Interviewer: One tyrosine stands out in this site, an aromatic ring among leucines, isoleucines and lysines. The target is the Retrovirus-related Pol polyprotein from transposon TNT 1-94 of Dendrobium catenatum, possibly just one domain of it. How does the starting minibinder meet that tyrosine?
Target sequence: MPEEENAKKFLSQIADRFIDSKKVKTSTILSKLVSIRYKDKGEIREYIMKMSNLVTRLRALKLELSNNILVHLVLISLPAQFSPFKISYNTQKEKWSLNVLISQCVQGEERLK
Starting binder: SELERRLRRLPITDPRDRIIKNLMIELAEAVERGNEEAIFIFVVLARRARSPELRREAIRLYEEFVERFARQ

This is the structural model for those sequences.
Amino acid sequence: MPEEENAKKFLSQIADRFIDSKKVKTSTILSKLVSIRYKDKGEIREYIMKMSNLVTRLRALKLELSNNILVHLVLISLPAQFSPFKISYNTQKEKWSLNVLISQCVQGEERLK
Amino acid sequence: SELERRLRRLPITDPRDRIIKNLMIELAEAVERGNEEAIFIFVVLARRARSPELRREAIRLYEEFVERFARQ
């Protein structure tokens, strides 16, 4: 669509600004954070800690992402069989700590097996 | 904020898209606070929305963010 092509060109111009700054490292970490997916290989605890480490590295680079953003990023990175778990998350109102997220994901994975 | 209110009004029923919507709200607030790098995350996630209503609103917000950044 023409609007998407114009937006891509404009975002490329914005990215060029960030390439000329000390934020190239930040862009690399951000790209990984949004692209990473859990593929049911290895422990989900280790996967979540990997994503948490990326957020910690961003904080050291002066980009603060809230814990709630991390929780949502983890949830959308889970494969489709986690849909009932996502429904359960959507029906409750409490913001989760990292420990609660891990515990809930471990429980959710066990129920699916 | 106005962006938060616009996103909250969307009648999103898909469980994954509800999580994406809430994430987009948090990212839009971060952009409003001057965290321009949140635009990068917002763009990537907005394109992953499956609900037509959410995608359309996300595209509008994306264009507004881009224009705000261009004025600075």
């Amino acid at each position: 669509m023409p609007e998407e092509e114009n937006a891509k060109k404009f975002l490329s111009q914005i990215a060029d600004r960030f390439i000329d700054s000390k934020k190239v490292k930040t862009s690399t970490i951000l790209s990984k954070l949004v692209s990473i997916r859990y593929k049911d290989k290895g422990e989900i605890r280790e996967y979540i800690m990997k994503m948490s480490n990326l957020v910690t590295r961003l904080r050291a680079l002066k980009l603060e992402l809230s814990n709630n953003i991390l929780v949502h990023l983890v949830l959308i990175s889970l494969p489709a069989q986690f849909s009932p778990f996502k429904i359960s998350y959507n029906t409750q109102k409490e913001k989760w700590s990292l420990n609660v997220l891990i515990s809930q994901c471990v429980q959710g994975e066990e129920r699916l097996k | 904020s106005e962006l938060e209110r616009r996103l909250r009004r969307l009648p999103i029923t898909d469980p994954r898209d509800r999580i994406i919507k809430n994430l987009m709200i948090e990212l839009a607030e971060a952009v409003e606070r001057g965290n321009e790098e949140a635009i990068f995350i917002f763009v990537v996630l907005a394109r992953r929305a499956r609900s037509p209503e959410l995608r359309r609103e996300a595209i509008r917000l994306y264009e507004e963010f881009v224009e705000r950044f261009a004025r600075q």

Designer: Through Ile19 on the binder's helix 2, which touches the target's Tyr89 along with His72, Leu75, Ile76 and Lys86. Nearby, binder Glu26 hydrogen-bonds to target Asn68. Helix 3 covers a second patch around target Leu30 and Val34. All of this, rankings included, is computed by a structure prediction model; no experiment has tested it.

Interviewer: Start with the loop before helix 3. Binder Asn35 lightly touches target Leu63 and Glu64. What does N35D do?

Designer: It ranks far worse, so the starting design remains the incumbent. No dependable pose emerges, which leaves no new contacts to compare. Asp35 brings a negative charge towards target Glu64, and repulsion may be part of the problem.

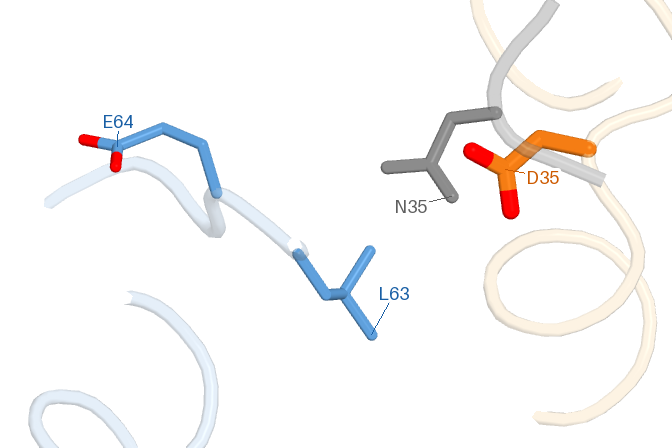
N35D, with the old side chain in gray, the new one in orange and target Leu63 and Glu64 in blue, the mutant laid onto the earlier pose. Only one of the repeated predictions is pictured each time, with dashes for its possible hydrogen bonds; a bond that most other predictions lack is treated as absent in the text.

Interviewer: Next, two edits on helix 4, E63D + A70I. Neither original residue steadily touches the target.

Designer: The calculation disfavors this mutant, and the incumbent stays. Asp63 and Ile70 don't reach the target either, yet the whole pose shifts, with binder Ile20 now meeting target Ile76. The contacts don't explain the loss, and the two edits can't be separated.

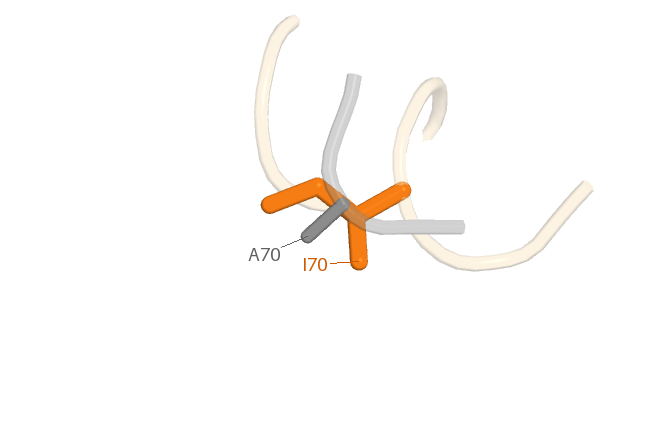
A70I, with the old binder laid onto the new pose and no target residue close enough to be drawn.

Interviewer: Also on helix 4, Y62L replaces an aromatic residue that has no steady target contact.

Designer: The predicted effect is strongly negative, and the edit is dropped. The model finds no reliable pose. Since Tyr62 isn't an interface residue, its contacts offer no reason; perhaps its large ring supports the binder itself.

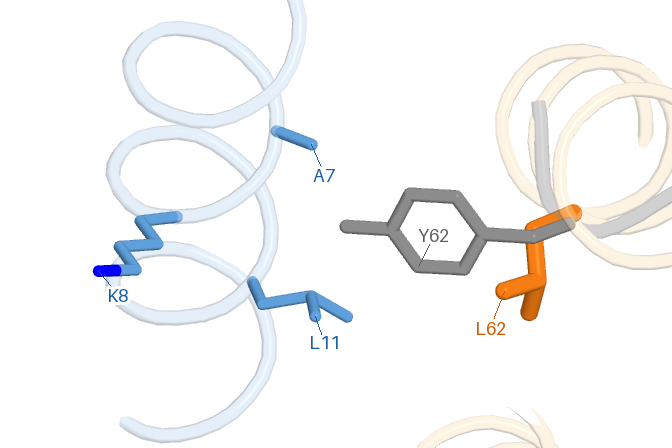
Y62L, the mutant laid onto the earlier pose, with target Ala7, Lys8 and Leu11.

Interviewer: Now F40P + I41F + F69E. On helix 3, Phe40 covers target Leu30 and Ser31, while Ile41 sits against Leu30, Val34 and Leu65. Phe69 is on helix 4, away from the target.

Designer: This one ranks lower than the incumbent, which is kept. Pro40 loses its target contacts, Phe41 loses Leu65, and Glu69 still makes none. Proline generally fits poorly within a helix, a likely contributor, but three edits together leave the blame unassigned.

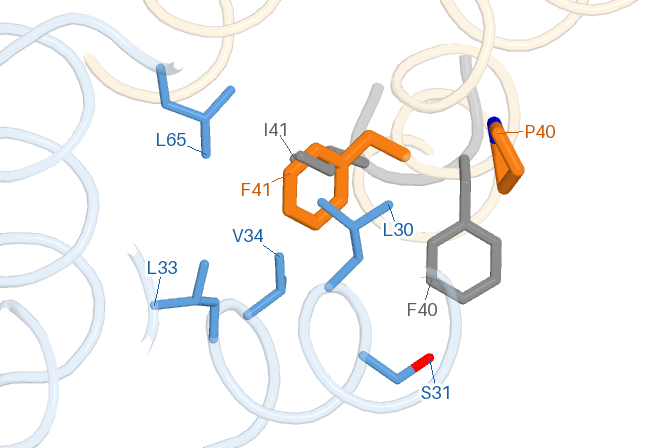
F40P and I41F beside target Leu30, Ser31, Leu33, Val34 and Leu65.

Interviewer: R18W + V66T pairs a helix 2 residue resting on target Asn90 with a helix 4 residue that doesn't touch the target.

Designer: Worse again, so neither edit is carried forward. Trp18 still rests on Asn90, but binder Pro15 loses Lys86 and Ile19 loses Tyr89. The bulk of tryptophan may disturb those neighbors, though V66T could also contribute.

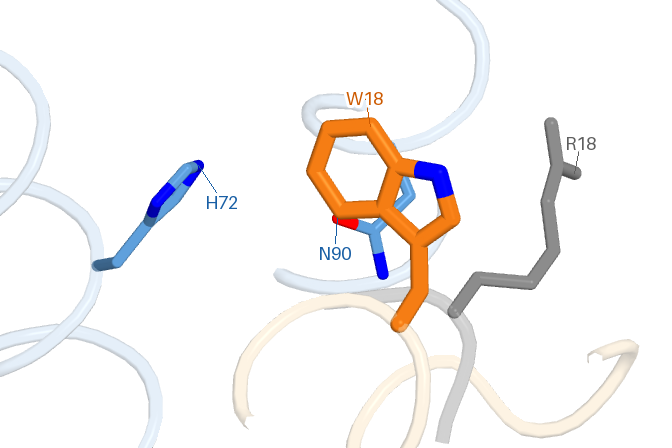
R18W beside target His72 and Asn90.

Interviewer: Back to the residue you began with. I19V trims the side chain that meets His72, Leu75, Ile76, Lys86 and Tyr89 on the target.

Designer: It is heavily disfavored by the calculation, and Ile19 stays. The pose is no longer dependable, so individual losses can't be listed. Valine is just as greasy but smaller, which suggests that this pocket needs isoleucine's full size.

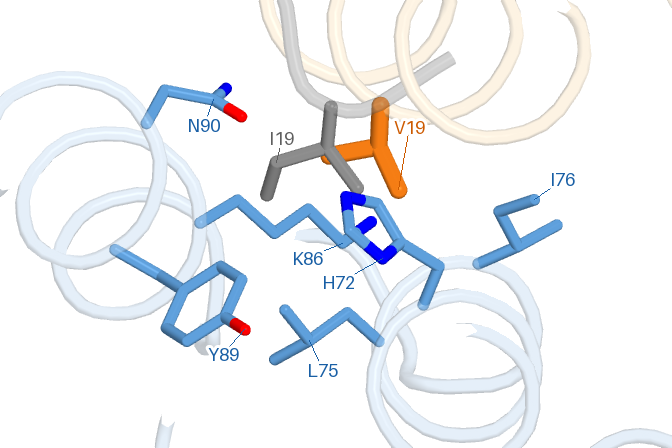
I19V beside target His72, Leu75, Ile76, Lys86, Tyr89 and Asn90.

Interviewer: L27R + F40R puts arginine in two places: on helix 2, where Leu27 grazes target Ile69, and on helix 3, where Phe40 covers Leu30 and Ser31.

Designer: The mutant ranks far below the incumbent, which is unchanged. Again there is no trustworthy pose to read. Two positive charges replacing greasy side chains probably suit these patches badly, but the pair doesn't show which one matters more.

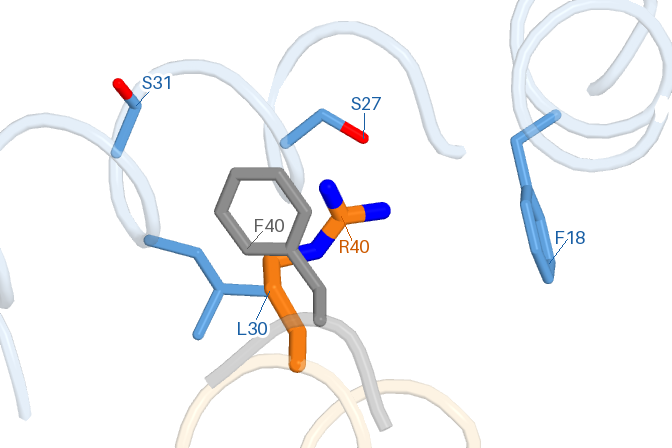
F40R, the mutant laid onto the earlier pose, with target Phe18, Ser27, Leu30 and Ser31.

Interviewer: At the start of helix 3, Glu37 lies against target Thr26 and Leu63. What about E37I?

Designer: It ranks better and becomes the incumbent. Ile37 keeps Leu63 and adds Phe18 and Leu30, though Thr26 drops out. A greasy side chain plausibly suits these neighbors better than a charged one. Elsewhere, binder Arg16 gains a hydrogen bond to the backbone of target Ile76.

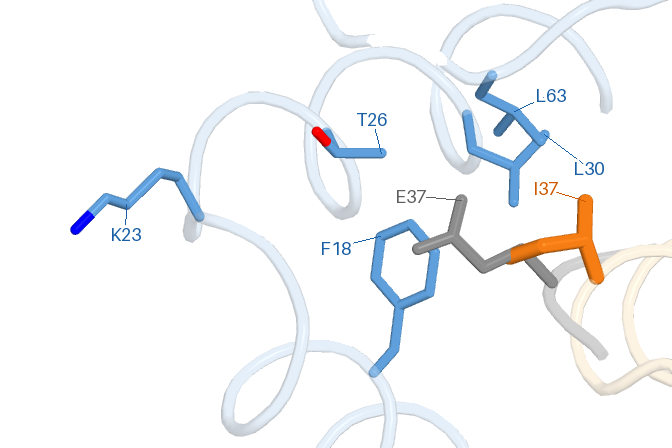
E37I beside target Phe18, Lys23, Thr26, Leu30 and Leu63.

Interviewer: With Ile37 in place, take R16Q + A38V + F40I. Arg16, on helix 2, has that new hydrogen bond but sits near target Lys86, a like charge. On helix 3, Ala38 touches nothing on the target, and Phe40 now covers Leu11, Ile14, Leu30 and Ser31.

Designer: The predicted effect is positive, and all three edits are carried forward. Gln16 keeps the bond to Ile76's backbone and adds one to Lys86, and Val38 reaches Leu63. Ile40, by contrast, gives up Phe40's contacts for Ala7. Removing the like charge at position 16 may help, but the gain belongs to the trio.

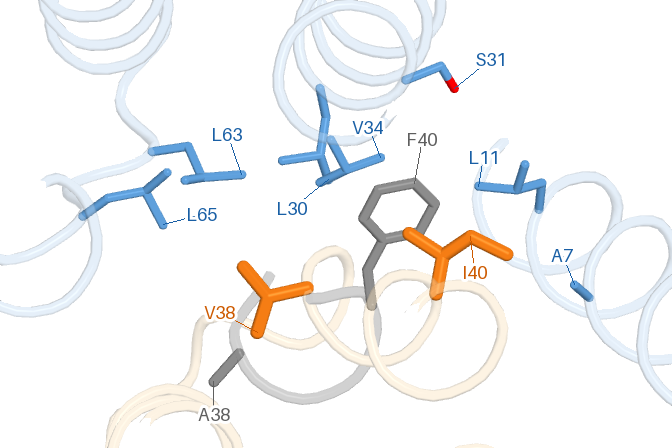
A38V and F40I beside target Ala7, Leu11, Leu30, Ser31, Val34, Leu63 and Leu65.

Interviewer: I41M is a single edit in the middle of helix 3, where Ile41 now meets target Leu30 and Val34.

Designer: The calculation favors it, and Met41 joins the incumbent. It holds both contacts and adds target Leu73. Methionine's longer, still greasy side chain probably accounts for the extra reach.

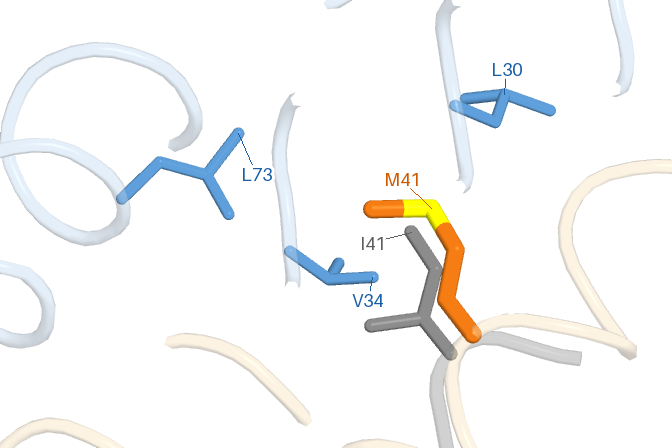
I41M beside target Leu30, Val34 and Leu73.

Interviewer: Return to position 18 on helix 2, this time with R18Q. Arg18 still rests on target Asn90.

Designer: It ranks about level with the incumbent, so Arg18 stays. Gln18 keeps touching Asn90 and adds a hydrogen bond to it, with no clear predicted benefit. Losing the charge seems to matter little here.

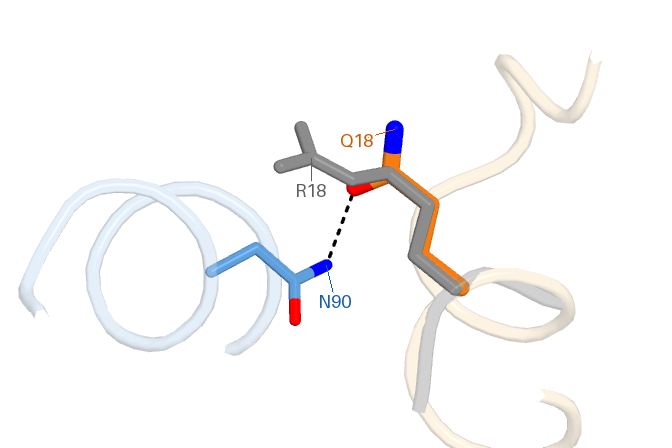
R18Q beside target Asn90.

Interviewer: Q16I + E36Y + V44M is another trio. Gln16 bonds to Ile76's backbone and to Lys86, Glu36 has no steady target contact, and Val44 sits against target Val34.

Designer: The mutant ranks worse, and the incumbent holds. Ile16 touches only Lys86, with both hydrogen bonds gone. Tyr36 just grazes Phe10, while Met44 adds Ser31. Isoleucine can't replace the bonds glutamine makes, a plausible cost, but the other edits may share it.

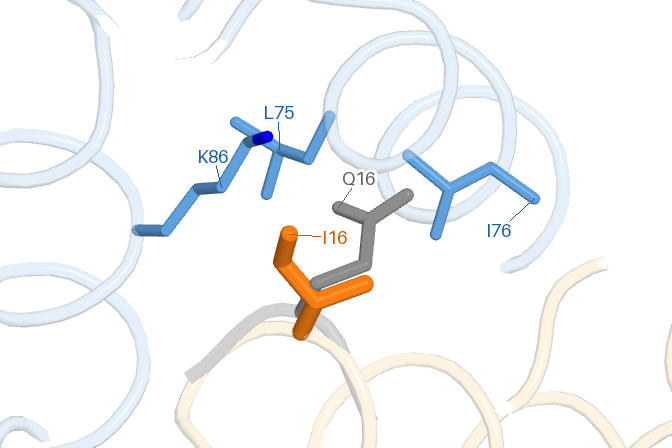
Q16I beside target Leu75, Ile76 and Lys86.

Interviewer: At the far end of helix 4, F69L + A70K changes Phe69, which lightly brushes target Arg17, and Ala70, which has no steady contact.

Designer: It ranks lower, so both edits are dropped. Leu69 still brushes Arg17 and Lys70 reaches nothing. The losses appear elsewhere: binder Asn35 and Val38 let go of Leu63, and Ile37 lets go of Leu30. The local contacts don't say why.

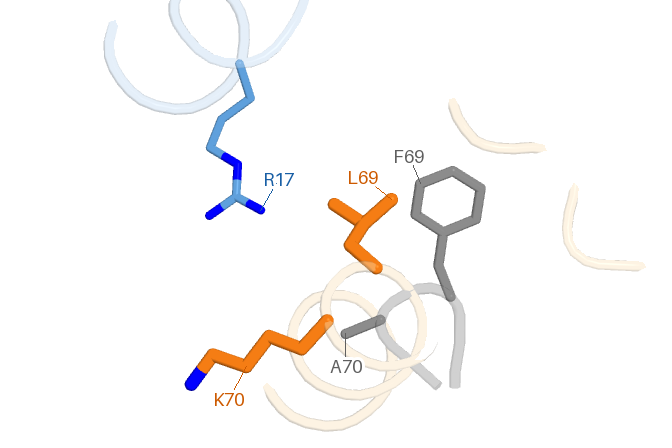
F69L and A70K, with the old binder laid onto the new pose and target Arg17 drawn.

Interviewer: Then F69A tests position 69 alone.

Designer: The predicted effect is negative here too, and Phe69 remains. Ala69 no longer brushes Arg17, and the same contacts to Leu63 and Leu30 disappear. So this position matters in its own right, perhaps because the large ring steadies the binder more than it grips the target.

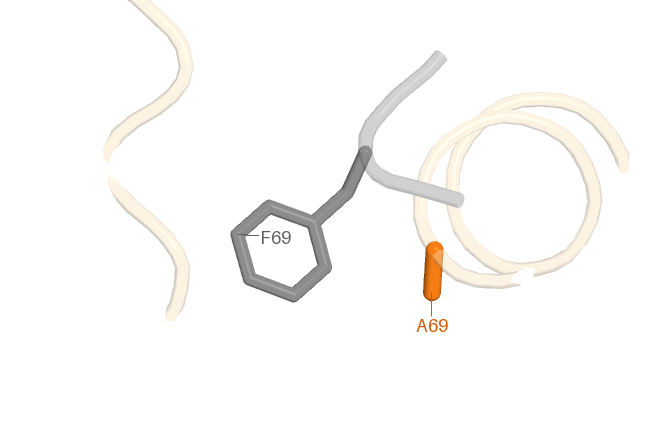
F69A, with the old binder laid onto the new pose and no target residue close enough to be drawn.

Interviewer: E26D + V44K shortens the acid that bonds to target Asn68 on helix 2, and puts a lysine on helix 3 where Val44 meets target Val34.

Designer: This mutant ranks better and is the new incumbent. Asp26 keeps the hydrogen bond to Asn68 and the contact with Ile69. Lys44 keeps Val34 and adds Ser31, possibly because its side chain is longer. The pair shares the credit.

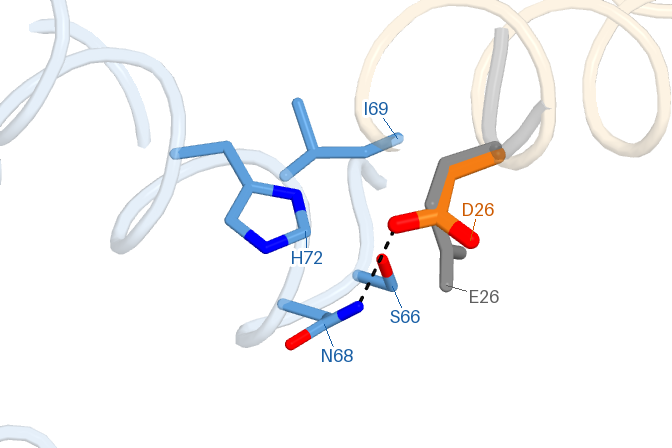
E26D beside target Ser66, Asn68, Ile69 and His72.

Interviewer: I19T + V38E + L45N makes three greasy positions polar. Ile19 has its usual five contacts, Val38 meets target Leu63, and Leu45 meets target Val34.

Designer: It ranks far worse, and the incumbent stands. The pose shifts. Thr19 bonds to Asn90 but loses Lys86 and Tyr89, Glu38 grazes Glu64 and Leu65, and Asn45 makes only faint contacts. Lost greasy surface is the likely theme, though no single edit can be blamed.

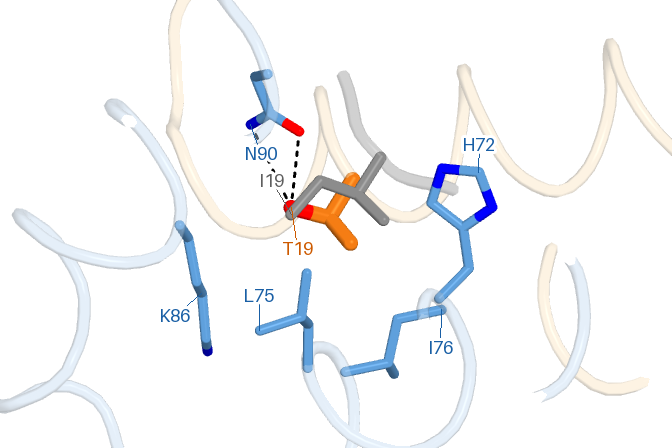
I19T, with the old binder laid onto the new pose, beside target His72, Leu75, Ile76, Lys86 and Asn90.

Interviewer: That was the last mutant. Where does the design end up?

Designer: The overall best is the E26D + V44K mutant, which also carries R16Q, E37I, A38V, F40I and I41M. It ranks far better than the start, with a confidently predicted interface.
Final binder: SELERRLRRLPITDPQDRIIKNLMIDLAEAVERGNEIVIIMFVKLARRARSPELRREAIRLYEEFVERFARQ

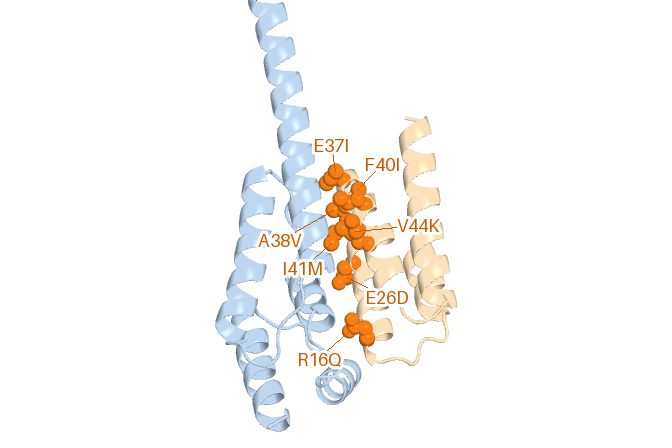
The whole final complex, target in pale blue and binder in pale orange, with the side chains that differ from the start shown as orange spheres.

Interviewer: So what does this target want from a binder?

Designer: The predictions favor a greasy core with a few well-placed polar contacts. On helix 2, position 19 wants isoleucine: valine alone ranks far worse, and threonine does too, in company. Leu23 fills the neighboring space against Ile69, His72 and Leu73, but is never tested. Position 16 appears to suit glutamine, which bonds to Ile76's backbone and Lys86, and an acid at 26 pairs with Asn68, whether glutamate or aspartate. Position 18 accepts arginine or glutamine equally.

On helix 3, isoleucine at 37 and methionine at 41 each earn their place alone. Valine at 38, isoleucine at 40 and lysine at 44 belong to winning combinations, so their separate worth is less certain. Leu45 adds greasy contact with Val34, and Arg48 bonds to the backbones of Val34 and Ile76.

What to avoid: aspartate at 35, near Glu64, and probably arginine at 27 or 40. Also leave Tyr62 and Phe69 alone. They hardly touch the target, yet replacing either one by itself is predicted to hurt.